# Mutating a nanobody against a DUF1292 protein

The target is a DUF1292 domain-containing protein from Negativicutes.

Target sequence: MKVRYIGPNQGVDAFTSNKIYAVVGVKVPWIKIIDDSGEDYVYLINEPRLLDSEVSGKFEIVEDDENGTLKKAFDEAKKWANPN

Starting nanobody, numbered sequentially along the chain: QVQLQESGGGLVQAGGSLRLSCAASGRTDSIALMGWFRQAPGKEREFVATIIWKTGSTYYTDSVKGRFTISRDNAKNTVYLQMNSLKPDDTAVYYCAASTRYRFRLGGSSPDEYWGQGTQVTVSS

This is the structural model for those sequences.
């Protein structure tokens, strides 16, 4: 499973704009990614906010598994995207 | 460096309510996320609720949604977990956590993360 980060560059140890990252786990609202640090971290699917950023980036699904695990998780996370 | 102190745990009957508090001190201006995790005997630590410090946006695990509310008091650098309609399955040690980045490392520790010592919540049937 793989996602692309869409947003500004966020330091040397988090995300690079348009770079593709391996997804190693999913448990809504969290997605576990091997980021630029080389370590596995969980990030909020809807709010991949990074250091000192007031603007949230987003994840784009590049590669899913045969069960659609990422698609299901992203769809479920949209139900949690409430303005309140 | 951030220090976290939980309070408010205890013994309560099913259907009851408790309010947990977590006071943050030290370099609290660097906090991006705060939240609550819990660990029941013989189980792995699990996510309960988190709040984005700057925006106040909240997220919950499914099993507590509608029953638990995370909130913050910016003036006191404190987060709360209001737990209503408690069930025996909610029995656990509840940990406050803070991260200076918008991420956690659930399977280990990270230099970004700070954890409290935990407070016991016991829900009797």
């Amino acid at each position: 499973m793989k996602v692309r980060y869409i947003g500004p560059n966020q330091g040397v140890d988090a995300f690079t704009s348009n770079k593709i990252y391996a997804v190693v786990g999913v448990k809504v609202p969290w997605i576990k990614i091997i980021d630029d640090s080389g370590e596995d971290y969980v990030y909020l699917i809807n709010e991949p906010r990074l250091l000192d950023s007031e603007v949230s980036g987003k994840f784009e699904i590049v590669e899913d598994d045969e069960n659609g695990t990422l698609k299901k998780a992203f769809d479920e996370a949209k139900k949690w995207a409430n303005p309140n | 460096q951030v220090q976290l102190q939980e309070s408010g745990g205890g013994l309560v009957q099913a259907g009851g309510s408790l309010r947990l508090s977590c006071a943050a001190s030290g370099r609290t201006d660097s906090i991006a996320l705060m939240g609550w995790f819990r660990q029941a005997p013989g189980k792995e630590r699990e996510f309960v609720a988190t709040i984005i410090w700057k925006t106040g946006s909240t997220y919950y695990t499914d099993s507590v949604k509608g029953r638990f509310t995370i909130s913050r008091d910016n003036a006191k650098n404190t987060v709360y977990l209001q737990m209503n309609s408690l069930k025996p399955d909610d029995t656990a040690v509840y940990y406050c956590a803070a991260s200076t980045r918008y991420r956690f490392r659930l399977g280990g520790s990270s230099p970004d993360e700070y954890w409290g010592q935990g407070t016991q919540v016991t829900v009797s049937s």

All structures and binding outcomes here are computed predictions, not measurements.

## Round 1: S57R and F104G

With S57R and F104G, the starting design, our baseline, is predicted to remain by far the better binder. In CDR3, Phe104 rests against target Trp30 and makes a backbone hydrogen bond with Val42 on a target strand, while CDR2's Ser57 has no stable contact. The variant cannot be placed reliably. Glycine removes the ring and loosens the backbone, a plausible but unisolated cause.

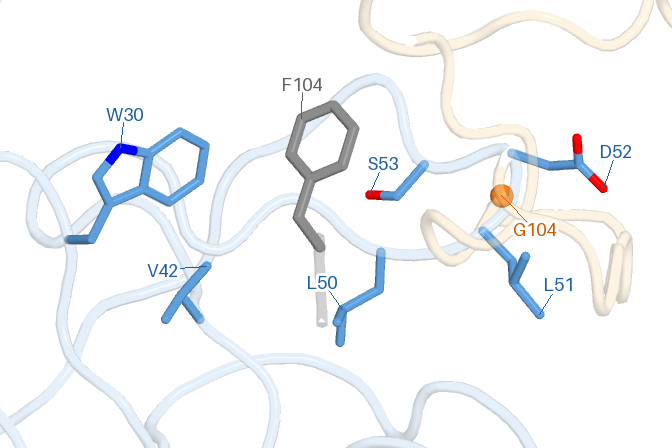
F104G is overlaid on the earlier pose near target Trp30 and Val42, with the old side chain gray, the new residue orange and the target blue. Throughout, dashed lines are the polar contacts of just the one model drawn; only those that persist from model to model count as bonds in the text.

## Round 2: Y102Q and R103E

Judged against the baseline, the Y102Q and R103E variant has a far looser predicted hold. Binder Tyr102 lies against target Arg49 and Leu50, and binder Arg103 forms salt bridges with target Asp13 and Asp35. No dependable pose emerges, plausibly because glutamate brings negative charge to an acidic site.

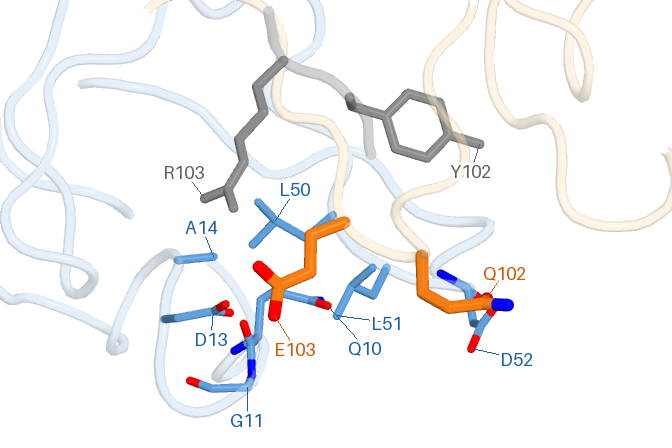
R103E and Y102Q are overlaid on the earlier pose near target Asp13 and Leu50.

## Round 3: Y102H and D112V

Per the model, Y102H with D112V probably impairs recognition. Histidine offers less nonpolar surface than tyrosine to the target's Arg49–Leu50 loop, while binder Asp112 only grazes target Tyr41. The variant's pose is uncertain, so its contacts cannot separate the mutations.

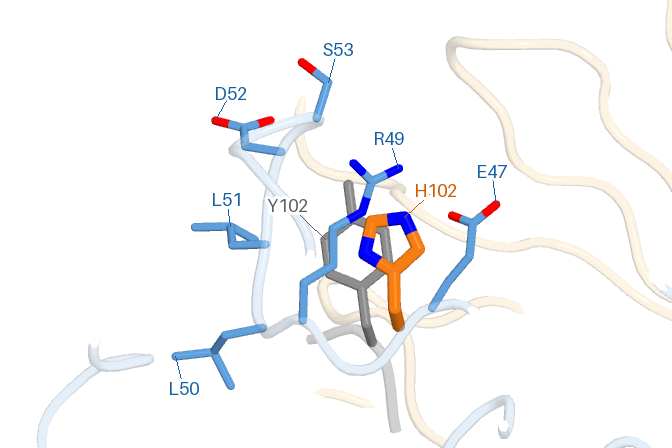
Y102H is shown near target Arg49 and Leu50.

## Round 4: I52V and R101I

After I52V and R101I, the nanobody is predicted to bind about as before, and the baseline stays. In CDR2, the shorter Val52 scarcely reaches target Leu44 and Glu47. In CDR3, Ile101 gives up arginine's salt bridge to target Asp13 and shifts from target Leu51 to Leu50. New contacts, including a bridge from binder Lys65 to target Glu76, may offset the losses.

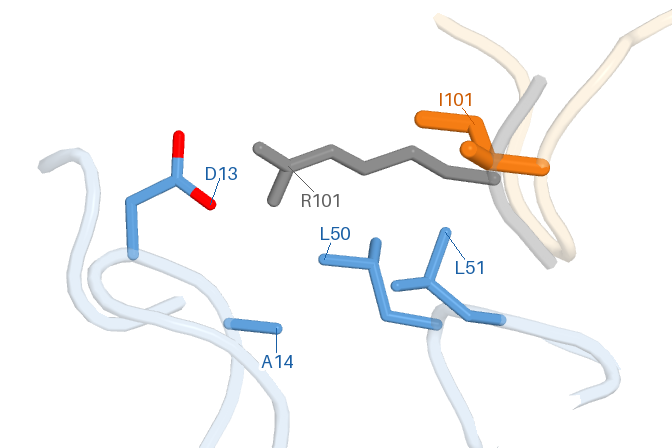
R101I is shown near target Asp13, Leu50 and Leu51.

## Round 5: Y59T and F104H

With Y59T and F104H, the baseline is expected to be much the better binder. CDR2's Tyr59 spans target Pro29, Leu44 and Trp80, and binder Phe104 meets target Trp30. The variant finds no convincing pose. Both replacements shrink nonpolar surface, so either could be responsible.

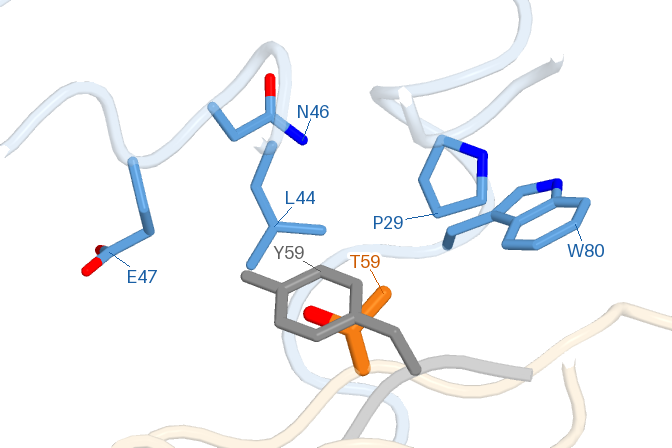
Y59T is shown near target Pro29, Leu44 and Trp80.

## Round 6: Y102M and L106I

Against the baseline, the Y102M and L106I variant has a firmer predicted hold, and it becomes the new baseline. Binder Met102 retains target Arg49 and Leu50, adds Leu51 and Asp52, and gains a backbone hydrogen bond to Leu50. Binder Ile106 touches target Val42 as leucine did, and binder Ala32 and Lys54 now reach target Asp52. Flexible methionine may seat the loop better, although the mutations are not separated.

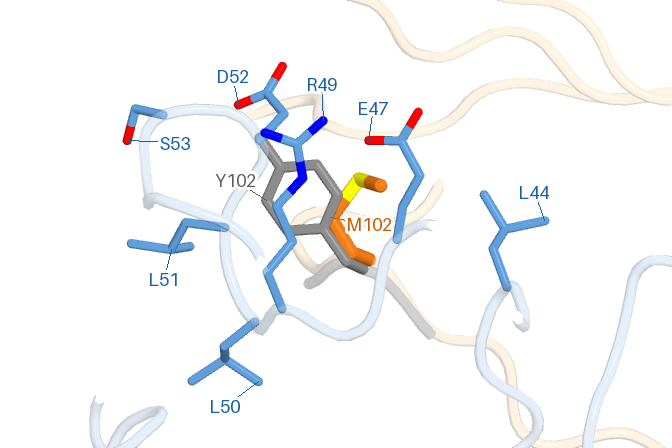
Y102M is shown beside target Arg49, Leu50, Leu51 and Asp52.

## Round 7: K54Q and Y59T

In the model, K54Q with Y59T probably impairs recognition severely. CDR2's Gln54 still touches target Asp52 but loses the backbone hydrogen bond to it and the contact with target Ser53. Binder Thr59 keeps target Pro29 and Leu44, yet loses Trp80 and the hydrogen bond that tyrosine makes to Glu47 in this baseline. Threonine seems too short to span the patch.

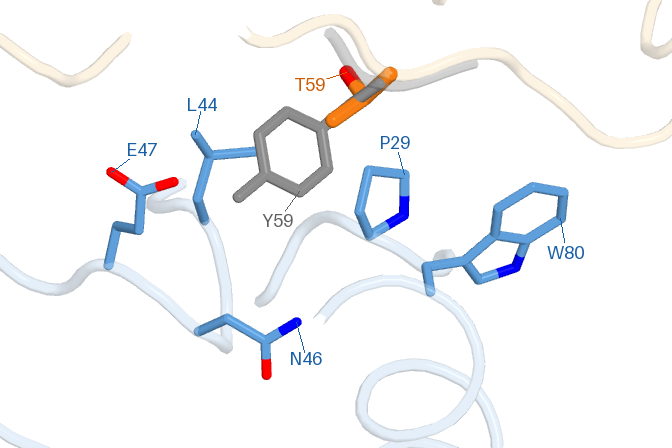
Y59T is shown near target Pro29, Leu44, Glu47 and Trp80.

## Round 8: T55Q and R103M

After T55Q and R103M, the nanobody is expected to bind far more loosely, with no trustworthy pose. CDR2's Thr55 only brushes target Arg49. Binder Arg103, besides its salt bridges, lies against target Tyr41, Tyr43 and Leu50 and hydrogen bonds to Tyr43 and the Asp13 backbone. Methionine could supply packing, but neither the charge nor the side-chain donors.

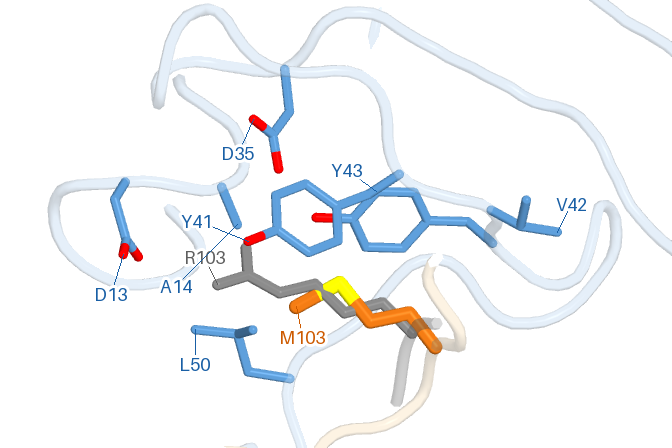
R103M is shown near target Asp13, Asp35, Tyr41 and Tyr43.

## Round 9: I52F and T58I

With I52F and T58I in CDR2, the baseline is predicted to stay the better binder. Phe52 meets target Leu44 as isoleucine did, and Ile58, previously without a stable partner, just skims target Pro83. Elsewhere, binder Leu33 leaves target Trp30, and the hydrogen bonds from Tyr59 to target Glu47 and from Arg103 to the target's Asp13 backbone disappear. The added bulk may shift the fit.

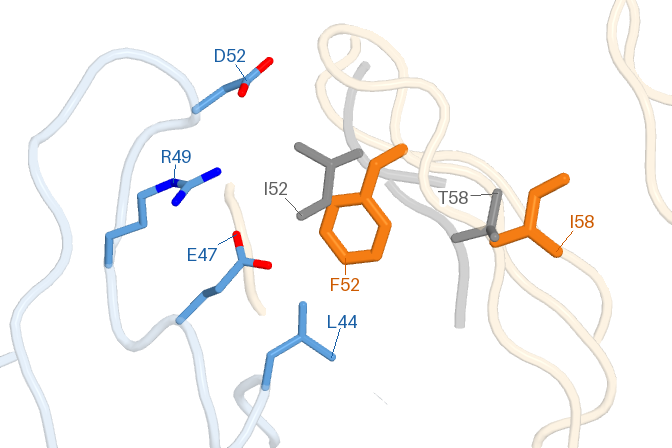
I52F and T58I are shown with target Leu44, Glu47 and Arg49.

## Round 10: R103M and S110I

Relative to the baseline, the R103M and S110I variant has a much looser predicted hold. Position 103 again loses its charge, and isoleucine removes the hydroxyl of CDR3's Ser110, which hydrogen bonds to target Tyr41. Again the pose is unreliable. The same result with different partner mutations points toward R103M.

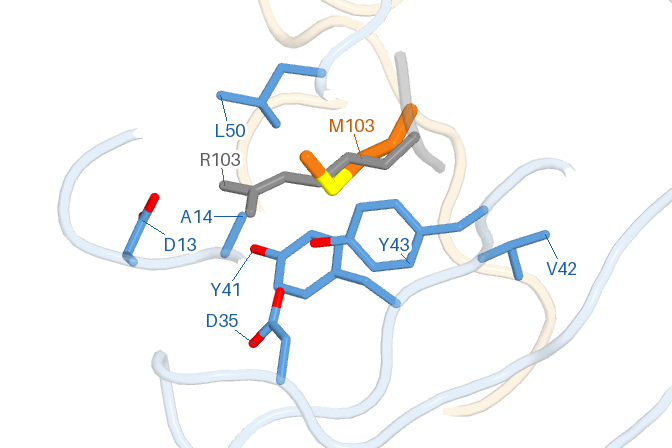
R103M is shown near target Asp13, Asp35 and Tyr43.

## Round 11: K54S and E113Q

Per the model, K54S with E113Q probably enhances recognition, so both enter the baseline. Binder Ser54 gives up lysine's packing but keeps the backbone hydrogen bond to target Asp52 and adds a side-chain one. A short hydroxyl plausibly suits this close approach. CDR3's position 113 has no lasting contact either way, though removing its charge could help against an acidic surface. The gain comes despite binder Leu33 leaving target Trp30 and Met102 leaving target Leu51.

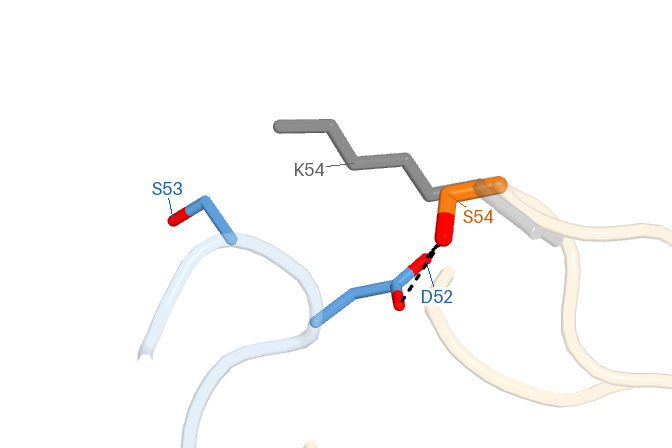
K54S is shown beside target Asp52 and Ser53.

## Round 12: M102Y and Q113N

After M102Y and Q113N, the nanobody is predicted to bind more loosely. Binder Tyr102 keeps the backbone bond to target Leu50, shifts its packing from Leu50 to Leu51, and hydrogen bonds to Asp52. However, binder Ala32 and Ser54 lose their contacts with that aspartate, so the ring may displace its neighbors. Position 113 stays out of contact.

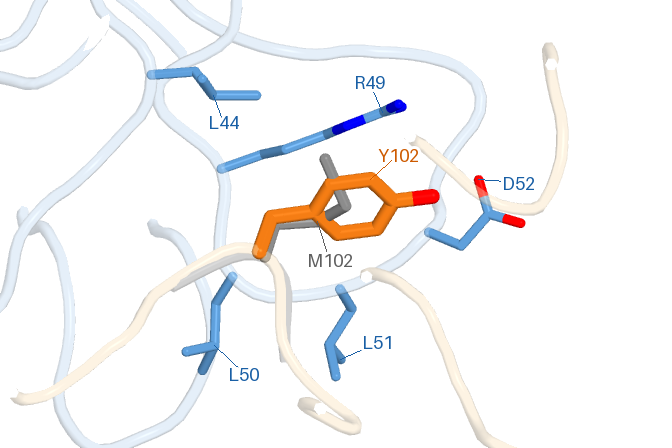
M102Y is shown near target Leu50, Leu51 and Asp52.

## Round 13: A32Q and D112P

With A32Q and D112P, the baseline is expected to bind far better than the variant, whose pose is unresolved. CDR1's Ala32 sits against target Asp52, where glutamine may be crowded. Binder Asp112 hardly meets target Tyr41, but proline could distort CDR3.

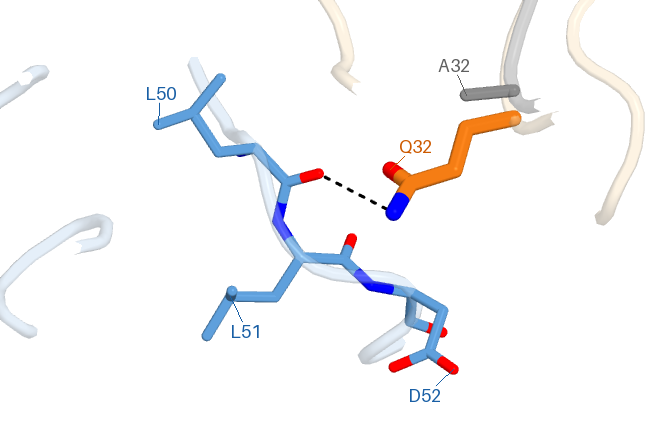
A32Q is shown near target Leu50, Leu51 and Asp52.

## Round 14: T100N and R103K

Judged against the baseline, the T100N and R103K variant has a looser predicted hold. CDR3's position 100 only grazes target Leu51 before and after. Binder Lys103 keeps target Asp35, both tyrosines and the Asp13 backbone bond, but loses the Asp13 salt bridge and Leu50 packing. Lysine's compact tip apparently cannot bridge both aspartates as arginine's broad guanidinium does.

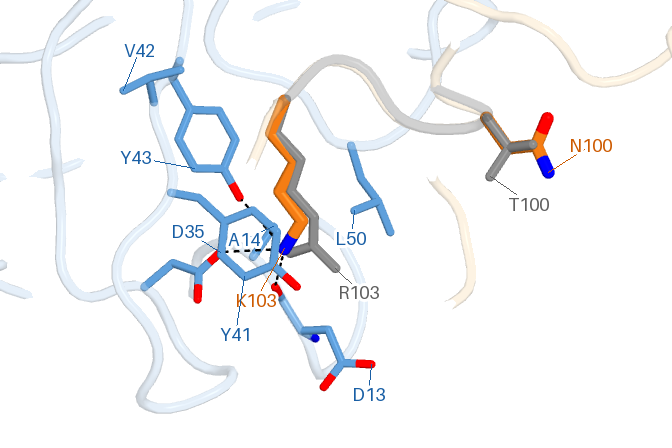
R103K and T100N are shown with target Asp13, Asp35, Tyr43 and Leu50.

## Round 15: S54D and R103K

In the model, S54D with R103K probably weakens recognition. Binder Asp54 retains the backbone bond to target Asp52 but replaces serine's side-chain hydrogen bond with a nearby like charge. Binder Lys103 repeats its earlier losses, so any cost of repulsion cannot be separated out.

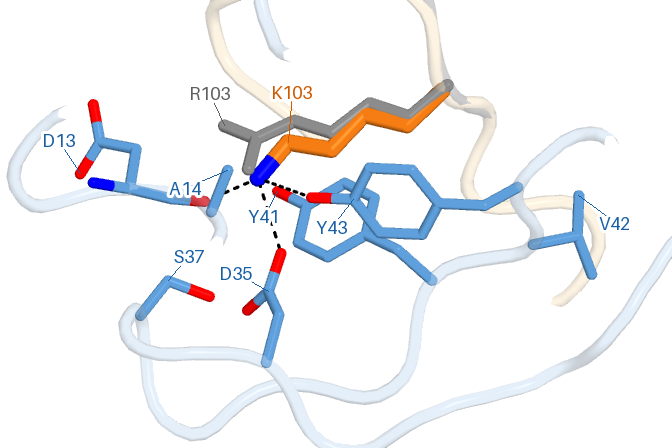
R103K is shown near target Asp13, Asp35 and Tyr43.

## Round 16: T100L and R101L

After T100L and R101L, the nanobody is expected to bind about as before, and the baseline is unchanged. Binder Leu100 loses a marginal contact with target Leu51. Binder Leu101 keeps target Leu50 but not Leu51, and Arg103 loses its bond to the target's Asp13 backbone. As in round 4, positive charge at position 101 appears dispensable.

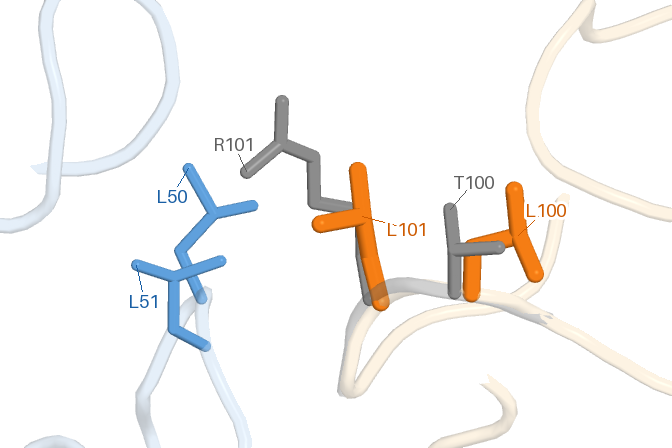
R101L and T100L are shown near target Leu50 and Leu51.

## Round 17: A32V and R103K

With A32V and R103K, the baseline is predicted to be the better binder. Binder Val32 contacts target Asp52 as alanine does, while Lys103 again lacks the salt bridge to target Asp13 and the contact with Leu50. This recurring pattern implicates lysine.

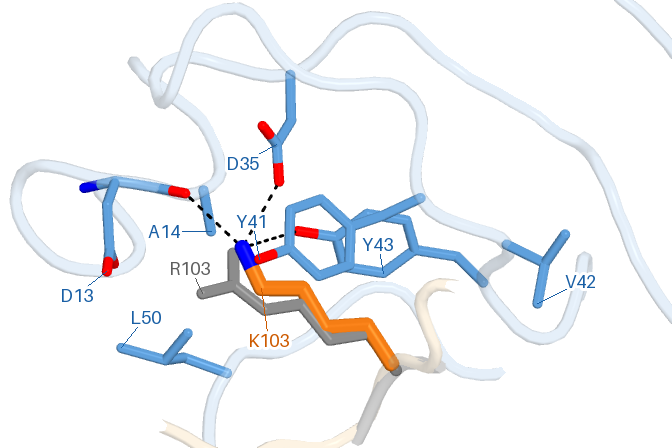
R103K is shown near target Asp13, Asp35 and Leu50.

## Round 18: R101E and M102G

Compared with the baseline, the R101E and M102G variant has a looser predicted hold. Binder Glu101 trades target Leu50 and Leu51 for a salt bridge to Arg49. Binder Gly102 loses methionine's packing and backbone bond, and Ala32 and Ser54 leave target Asp52. The new bridge apparently cannot replace this network.

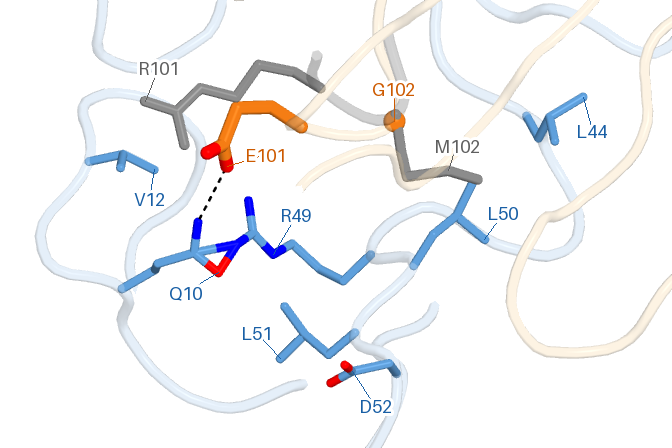
M102G and R101E are shown near target Arg49, Leu50 and Asp52.

## The final design

The best design carries K54S, Y102M, L106I and E113Q. It is predicted to bind far better than the start, with a confidently modeled interface.

Final sequence: QVQLQESGGGLVQAGGSLRLSCAASGRTDSIALMGWFRQAPGKEREFVATIIWSTGSTYYTDSVKGRFTISRDNAKNTVYLQMNSLKPDDTAVYYCAASTRMRFRIGGSSPDQYWGQGTQVTVSS

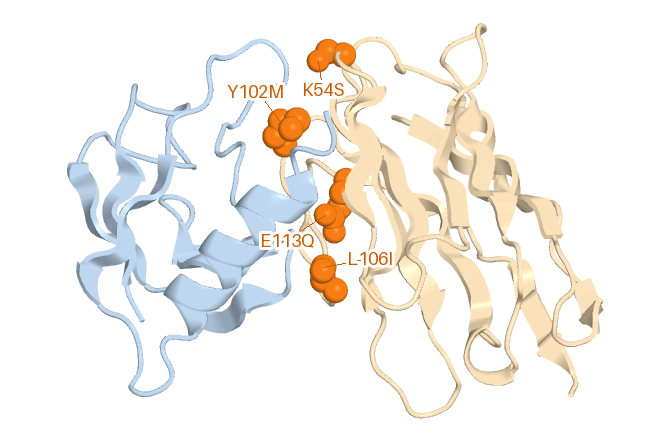
The final complex shows the target in pale blue, the binder in pale orange and the changed side chains as orange spheres.

## What this target wants

The predictions favor arginine at binder position 103, bridging target Asp13 and Asp35 beside Tyr41 and Tyr43. Even lysine accompanies weaker predicted binding. They also favor aromatic rings at Phe104, against target Trp30, and Tyr59, across target Pro29, Leu44 and Trp80.

Along the target's Arg49–Asp52 loop, the favored combination is flexible, nonpolar Met102, small Ala32 and hydrogen-bonding Ser54. Binder Ile106 covers target Val42, and Ser110 bonds to target Tyr41. Binder Arg105 pairs with target Glu39 and Asp40 but is never varied. Position 101 appears to tolerate aliphatic side chains.

The models argue against negative charge facing the target's aspartates, glycine at binder positions 102 or 104, and extra bulk at 52. Because mutations come in pairs, each preference remains an inference.